The target is an esterase/lipase from Bacillales, and its sequence, which may be one domain of the protein, is: MKYFVEDIFLNGHKQAVLLLHSFTSNAKEMHYVAKMLHNKGYTSYAPNLAGHGASPEQLFASSMEQIWKHSRQAVQFLIDEKYEAITVIGQSLGGVLGIRLANEFPEVKALCIISSPVLERPVEGLEQRVVYYSKRYLQNRGSSEQELEAFLNNHFPRPEEKLIALQQFIVETGKQLHLLKQPLFLAKGMLDEPVFHQSIDIIEQTAQSNIIMKKQYDNSGHLITLGKERQLLTEDIIRFIDGIKKRTV

The site spans helices, a loop and the strand that follows it. The binder is a nanobody, numbered sequentially rather than by an antibody scheme, and it starts as: QWQLVESGGGLVQAGGSLRLSCTASGRTISGHPMGWYRQTAGNEREWVAYILRDGLLLYADSVKGRFTISRDNAKNTVYLQMNSLKPEDTAVYYCAAKIFDYDDYSTRRVGVSWGQGTPVTVSS

The two are predicted to dock like this:
């Protein structure tokens, strides 16, 4: 795993697409989709969220408020660059952020939500993702199991507080679905956990959107953008975005 | 096409209860998300409760614990049981059904069918 991941910005001639990665990930999670959209003429922007794309220390030091602020700044950057129409594509946490962005920014004309939760989960599942991320980072540096345990104790002694804030953000976003009016693309990986399937179904039924495309990916888990169906996913997203233009014209 | 008819509204004192009914014709309510909204003069319709296709119940924070949504598929009717009513619950209550029409491929047009509303007044 690279220690530092750069933001992705691929300038095109069509509307802008903002691609938001999952918790504990980085901009590379969205790279394939960003590249394929750019090949179709879209401007693709996949930033690293606050505290992501570098060391676990930076992740531990970040807050959900900083992550939210950074996602708002990513939309504002595209507005300042004179993009009048923005599609947000978010995977997991990125889709939760996307819901809030769509509700706040009228320039967000469409939203693609991939495997995103709107239900409460036990914090332990989120802890396992942080431990796994830290382990991979330290193994790439040649660290022992004892060094990993010491690292986590020194830098993440109270994981519950930070993860509770993330969980609250997810649940509170679910309470805002009745405000969501943009055309939606919804994707679930059929090998993913039931809570994510249920979340996608809740979004479909409670959002106020007039146009919804919902897709299932039979051979995909949680991170569809990294799996073997990522090409199919991207083709479906392109068809969704193009289809909105036909219906609104 | 759906026709939704609300009933059960009226005048009630604070702390009292009412049960609203929404009877559908033209289509069955089974397999469709159903909900209640309310509207006060000069304001937008406010979401109150949903009952989803699988029976999951969702409530706005302002009514959670006091209101209960339910449905009876045999009577093609959705209910809103309103307990511990407050003056701020005064509104016209609307039943809503989400309609998912296929357009092409897997894309759906999503519409909402509304009832005509039933007024509820909660006196202090």
């Amino acid at each position: 795993m690279k220690y530092f991941v750069e933001d992705i910005f691929l300038n095109g001639h069509k509307q802008a697409v903002l691609l938001l990665h999952s918790f504990t990930s980085n901009a590379k999670e969205m790279h394939y989709v960003a590249k394929m959209l750019h090949n179709k003429g879209y401007t693709s922007y996949a930033p690293n969220l606050a505290g992501h794309g570098a060391s676990p220390e930076q992740l531990f030091a970040s807050s959900m408020e900083q992550i939210w602020k950074h996602s708002r700044q990513a939309v504002q950057f595209l507005i300042d660059e004179k993009y009048e129409a923005i599609t947000v594509i978010g995977q997991s946490l990125g889709g939760v952020l996307g819901i809030r962005l769509a509700n706040e920014f009228p320039e967000v004309k469409a939203l693609c939500i991939i495997s995103s939760p709107v239900l409460e989960r036990p914090v332990e599942g989120l802890e396992q993702r942080v431990v796994y991320y830290s382990k991979r980072y330290l193994q790439n540096r040649g660290s022992s199991e004892q060094e990993l345990e010491a690292f986590l104790n020194n830098h993440f002694p109270r994981p519950e507080e930070k993860l509770i804030a993330l969980q609250q953000f997810i649940v509170e976003t679910g309470k805002q679905l009745h405000l969501l009016k943009q055309p939606l693309f919804l994707a679930k990986g059929m090998l993913d956990e039931p809570v994510f399937h249920q979340s996608i179904d809740i979004i479909e039924q409670t959002a106020q959107s007039n146009i919804i495309m919902k897709k299932q990916y039979d051979n995909s888990g949680h991170l569809i953008t990294l799996g073997k169906e990522r090409q199919l996913l991207t083709e479906d997203i392109i068809r969704f975005i193009d289809g909105i233009k036909k219906r609104t014209v | 096409q759906w026709q939704l008819v609300e009933s059960g509204g009226g005048l009630v004192q604070a702390g009292g209860s009412l049960r609203l009914s929404c009877t559908a014709s033209g289509r069955t309510i089974s397999g469709h998300p159903m909900g209640w909204y309310r509207q006060t003069a000069g304001n937008e319709r406010e979401w109150v409760a949903y009952i989803l296709r699988d029976g999951l119940l969702l409530y706005a924070d302002s009514v959670k614990g006091r209101f209960t949504i339910s449905r009876d598929n045999a009577k093609n009717t959705v209910y809103l049981q309103m307990n511990s009513l407050k003056p701020e619950d005064t509104a016209v209550y609307y039943c809503a059904a989400k309609i998912f029409d296929y357009d092409d491929y897997s894309t759906r047009r999503v519409g909402v069918s509304w009832g005509q509303g039933t007024p509820v007044t909660v006196s202090s």

All structures and outcomes here are computed predictions, not measurements. Each variant is built on, and compared with, the best design so far, called the parent.

Problem: Is the R53K, T107I variant expected to keep, gain or lose binding?

Solution: It is predicted to keep it, and the parent stays. In CDR2, Lys53 retains the contacts with target Gln205. It gives up arginine's salt bridge to target Glu204 but escapes the like charge of target Lys214, changes that may cancel. In CDR3, Ile107 rests against target Met213 and Arg247, as threonine does.

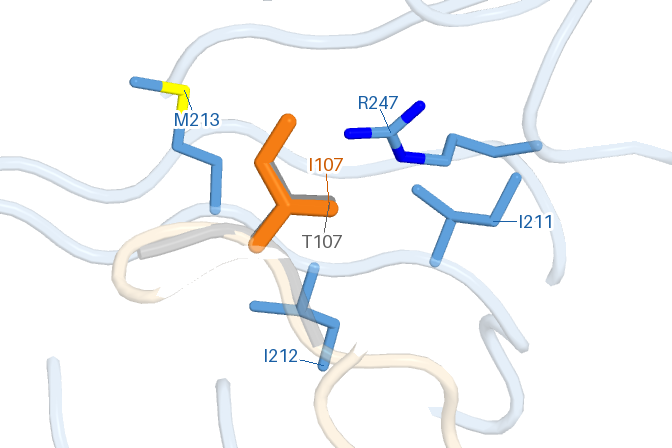
T107I is shown with the old side chain gray, the new one orange, and target Ile211, Ile212, Met213 and Arg247 blue. These views use one predicted model apiece and draw its polar contacts as dashes; the text goes by what most predictions agree on, which may be fewer bonds.

Problem: Do P33S and Y50L leave predicted binding intact?

Solution: No, they severely impair it. In the parent, Pro33 of CDR1 lies against target Gln205, while Tyr50 of CDR2 covers target Thr206 and hydrogen-bonds to its backbone. The variant cannot be placed reliably on the target. Leucine lacks the hydroxyl for that bond, but either swap could be responsible.

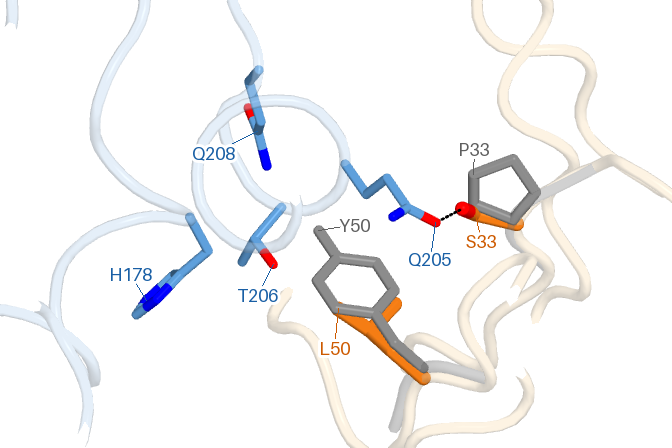
Y50L and P33S appear with target His178, Gln205, Thr206 and Gln208.

Problem: True or false: V110N changes predicted binding very little.

Solution: False; it deteriorates sharply. Val110 of CDR3 pairs its backbone with target Asn210 and nestles against that residue and target Ile212. With asparagine, no convincing complex emerges. A polar amide probably suits the neighbouring isoleucine poorly, and asparagine favors an extended backbone less than valine does.

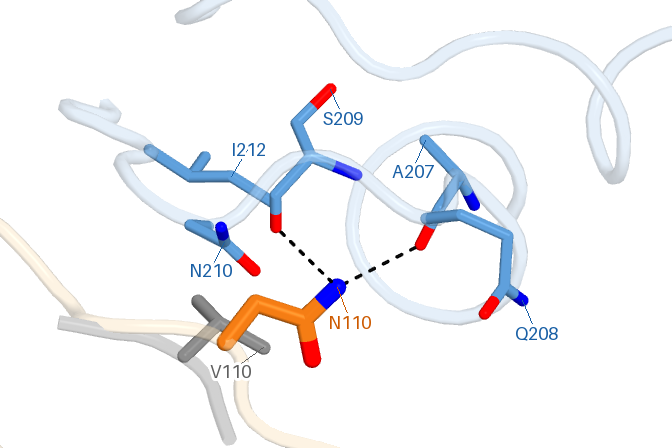
V110N appears with target Ala207 through Asn210 and Ile212.

Problem: Does Y102R bring about stronger predicted binding than the parent's?

Solution: No, it roughly matches the parent, which is retained. Neither side chain holds a lasting contact with the target from this CDR3 position, so the added charge seems to find no partner.

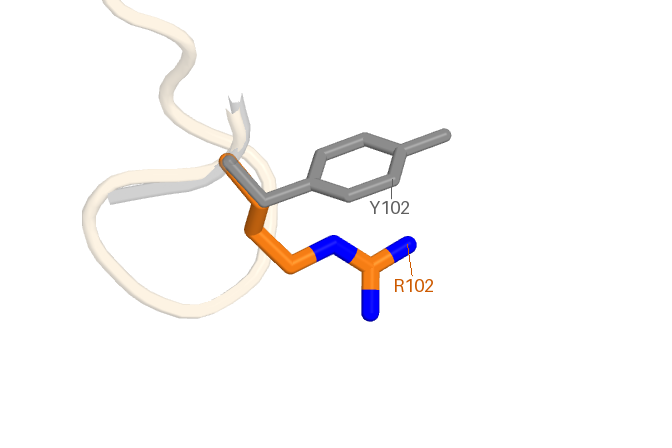
Y102R is shown with no target residue near enough to draw.

Problem: Is Y50E a gain, a loss or neutral for predicted binding?

Solution: A large loss, with no dependable binding arrangement. Glutamate has no ring to lay on target Thr206 and no hydroxyl to offer its backbone. This swap stands alone, so it shows that the binder's Tyr50 matters, and it suggests that Y50L contributes to the earlier loss.

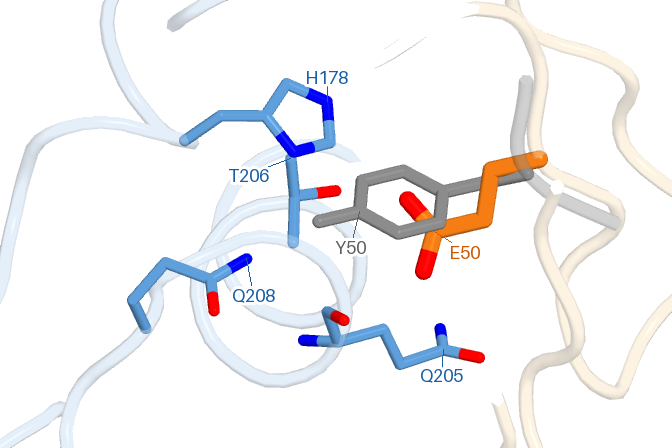
Y50E appears with target His178, Gln205, Thr206 and Gln208.

Problem: Does modelled binding survive S106F intact?

Solution: Yes, about unchanged, and the swap is not kept. Ser106 of CDR3 only grazes the target strand from Ile212 to Lys215, whereas phenylalanine leans on its Met213 and Lys215. The extra contact brings no evident benefit.

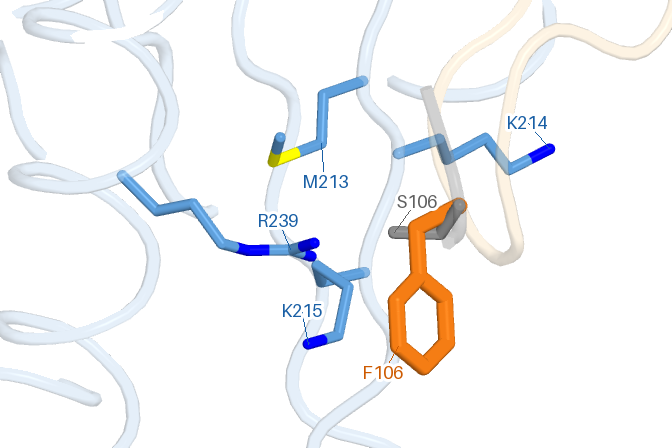
S106F appears with target Met213, Lys214, Lys215 and Arg239.

Problem: Is the L56V, T107S variant expected to keep, gain or lose binding?

Solution: It is predicted to lose binding. Leu56 of CDR2 reaches target Ile202, but the shorter valine merely brushes target Gln198. Ser107 stays on target Met213 and hydrogen-bonds to target Arg247, which gains contact with binder Tyr105 and loses its salt bridge to binder Asp104. Uncovering the hydrophobic Ile202 is a plausible cause, though the swaps are not separated.

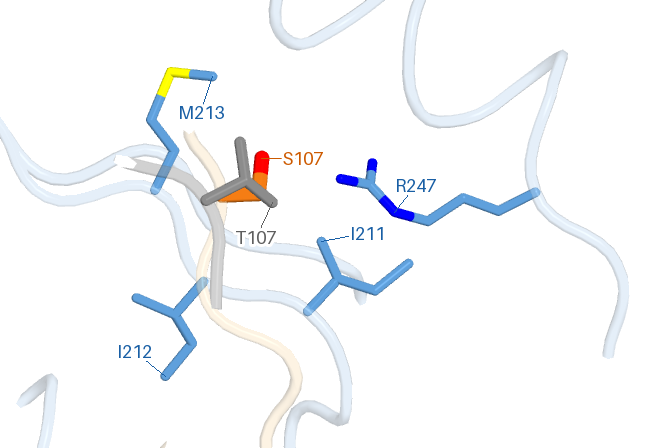
T107S appears with target Ile211, Ile212, Met213 and Arg247.

Problem: Do T107I and R108I leave predicted binding intact?

Solution: Yes, and they improve it, making this the new parent. In CDR3, Ile108 keeps the backbone hydrogen bond to target Ile212 and now packs against that residue too, while Ile107 holds target Met213 but leaves target Arg247. The salt bridges from binder Arg108 to target Glu204 and from binder Asp104 to target Arg247 disappear. Branched, nonpolar side chains may suit this hydrophobic stretch of strand well enough to outweigh those losses, although neither swap is tested alone.

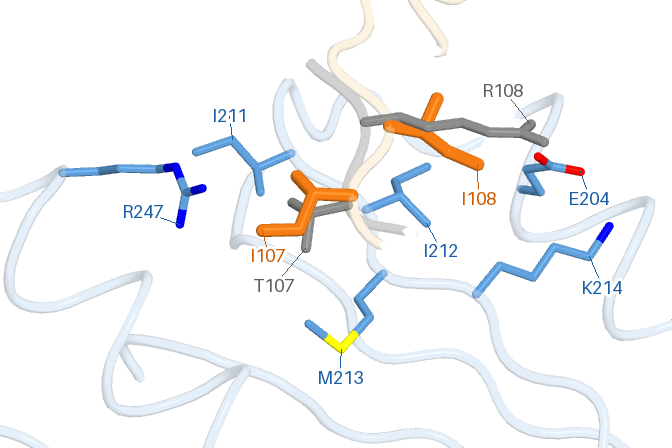
R108I and T107I appear with target Glu204, Ile211 through Lys214, and Arg247.

Problem: True or false: on this parent, V110N changes predicted binding very little.

Solution: False; it falls steeply. Asn110 keeps valine's backbone bond to target Asn210 and its packing there and on target Ile212, while binder Leu52 slips off target Thr206. These contacts hardly explain so large a loss; the cost of burying a polar amide might.

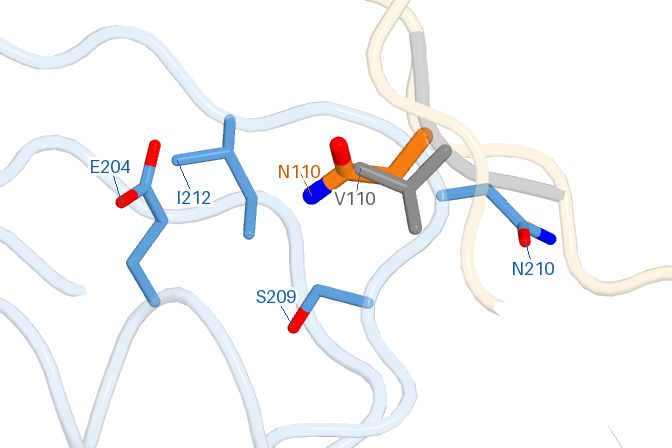
V110N appears with target Glu204, Ser209, Asn210 and Ile212.

Problem: Do Y105G and V110N together bring about stronger predicted binding?

Solution: No, it weakens. CDR3 position 105 has no stable target contact before or after. Asn110 preserves valine's contacts and adds a hydrogen bond to the backbone of target Ser209, while binder Leu52 again leaves target Thr206. The added bond apparently does not make up for losing valine.

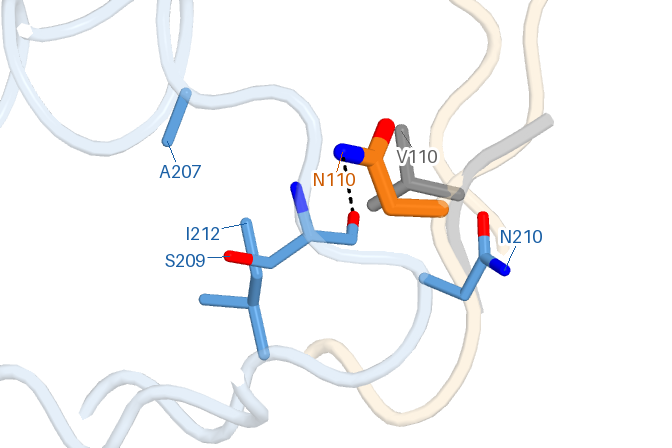
V110N appears with target Ala207, Ser209, Asn210 and Ile212.

Problem: Is Y105G alone a gain, a loss or neutral for predicted binding?

Solution: A gain, and it is carried forward. Neither tyrosine nor glycine engages the target steadily, so contacts do not explain the result; glycine may let the loop settle more easily. This also pins the preceding loss on V110N.

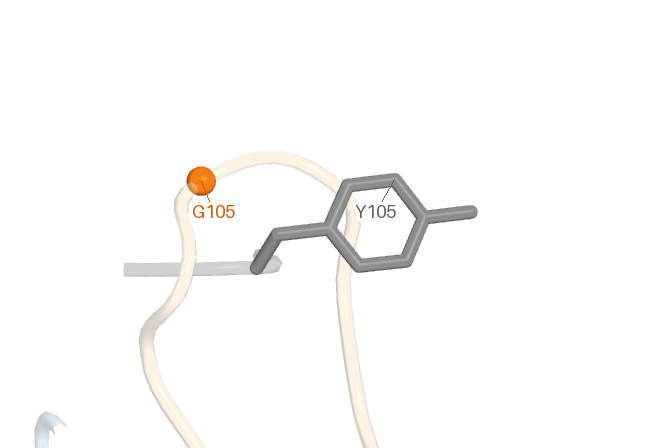
Y105G is shown with the old binder overlaid on the new pose and no target residue near enough to draw.

Problem: Does modelled binding survive S106G and V110N intact?

Solution: No, it weakens greatly. In this parent, Ser106 touches target Met213 and hydrogen-bonds to target Lys215, whereas glycine only skims the strand. Asn110 loses the backbone pairing and packing, scarcely reaching target Asn210. A new salt bridge from binder Asp103 to target Arg247 does not rescue the variant.

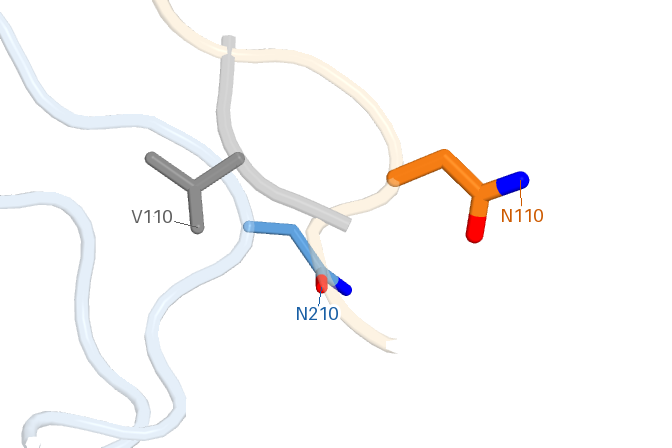
V110N appears with target Asn210, the old binder overlaid on the new pose.

Problem: Is S106G alone expected to keep, gain or lose binding?

Solution: It is predicted to keep it, and the parent stays. Glycine again trades serine's contacts with target Met213 and Lys215 for a light touch on the strand. Those contacts seem dispensable, which points to V110N as the main source of the previous loss.

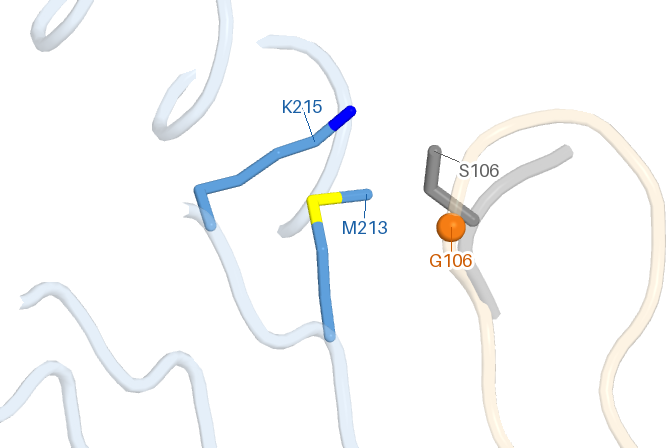
S106G appears with target Met213 and Lys215.

Problem: Does V112I leave predicted binding intact?

Solution: Yes, essentially untouched, and the swap is not adopted. Val112 of CDR3 has no regular target contact, and the larger isoleucine only just reaches target Gln208. Binder Ser106 loses its hydrogen bond to target Lys215, again at no apparent cost.

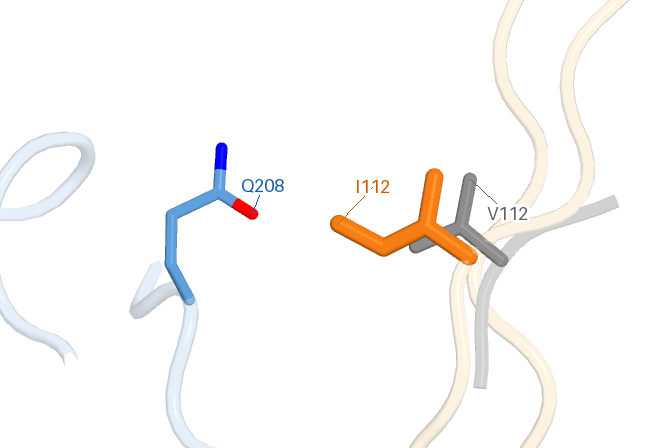
V112I appears with target Gln208.

Problem: True or false: D103L with S106G changes predicted binding very little.

Solution: False; it improves, and both swaps are kept. CDR3 position 103 makes no steady target contact as either residue. Gly106 replaces serine's contacts with a backbone-to-backbone hydrogen bond to target Lys214. Binder Ile108 now also rests on that lysine, the Gly105 backbone bonds to target Lys215, and binder Lys98 bonds to the backbone of target Thr206. Since S106G alone is neutral, D103L seems to be needed, perhaps helping the flexible loop lie closer along the strand.

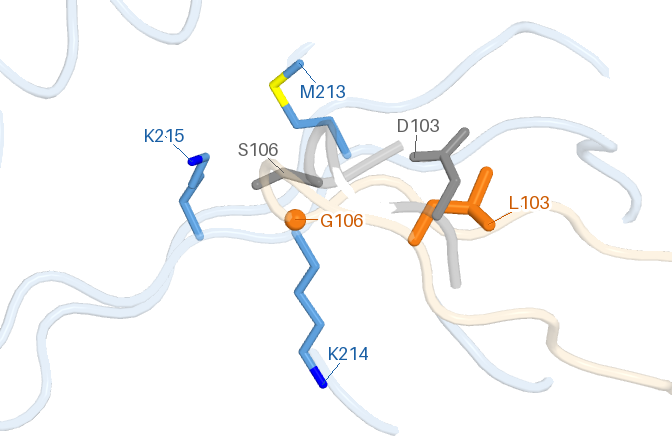
S106G and D103L appear with target Met213, Lys214 and Lys215.

This last variant is the best overall and is predicted to bind far better than the start. It carries D103L, Y105G, S106G, T107I and R108I: QWQLVESGGGLVQAGGSLRLSCTASGRTISGHPMGWYRQTAGNEREWVAYILRDGLLLYADSVKGRFTISRDNAKNTVYLQMNSLKPEDTAVYYCAAKIFDYLDGGIIRVGVSWGQGTPVTVSS

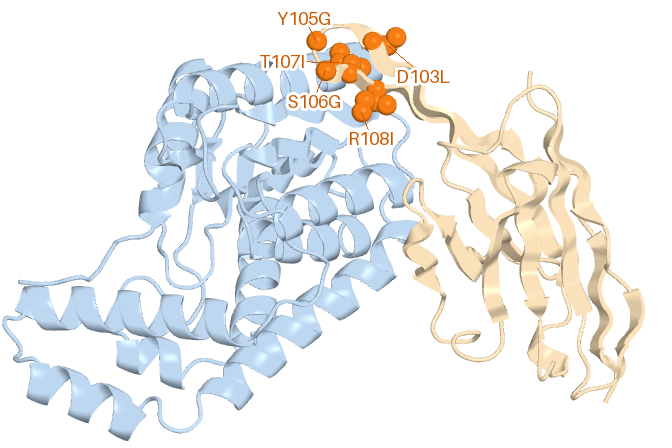
The final complex shows the target in pale blue and the binder in pale orange, with changed side chains as orange spheres.

The predictions favor a binder whose CDR3 pairs its backbone with target Asn210, Ile212 and Lys214. They favor branched hydrophobic side chains along that stretch, with Val110 and Ile108 on target Ile212 and Ile107 on target Met213. Just before it, they prefer glycine at 105, and leucine at 103 combined with glycine at 106.

On the neighbouring helix, the favored design keeps aromatic Tyr50 on target Thr206, Pro33 on target Gln205, and Leu52 and Leu56 on target Ile202, with Lys98 donating hydrogen bonds to the target backbone. The predictions argue against asparagine at binder position 110, glutamate at 50, and the pairs P33S with Y50L and L56V with T107S. The starting CDR3 salt bridges appear expendable when backbone pairing and hydrophobic fit are good.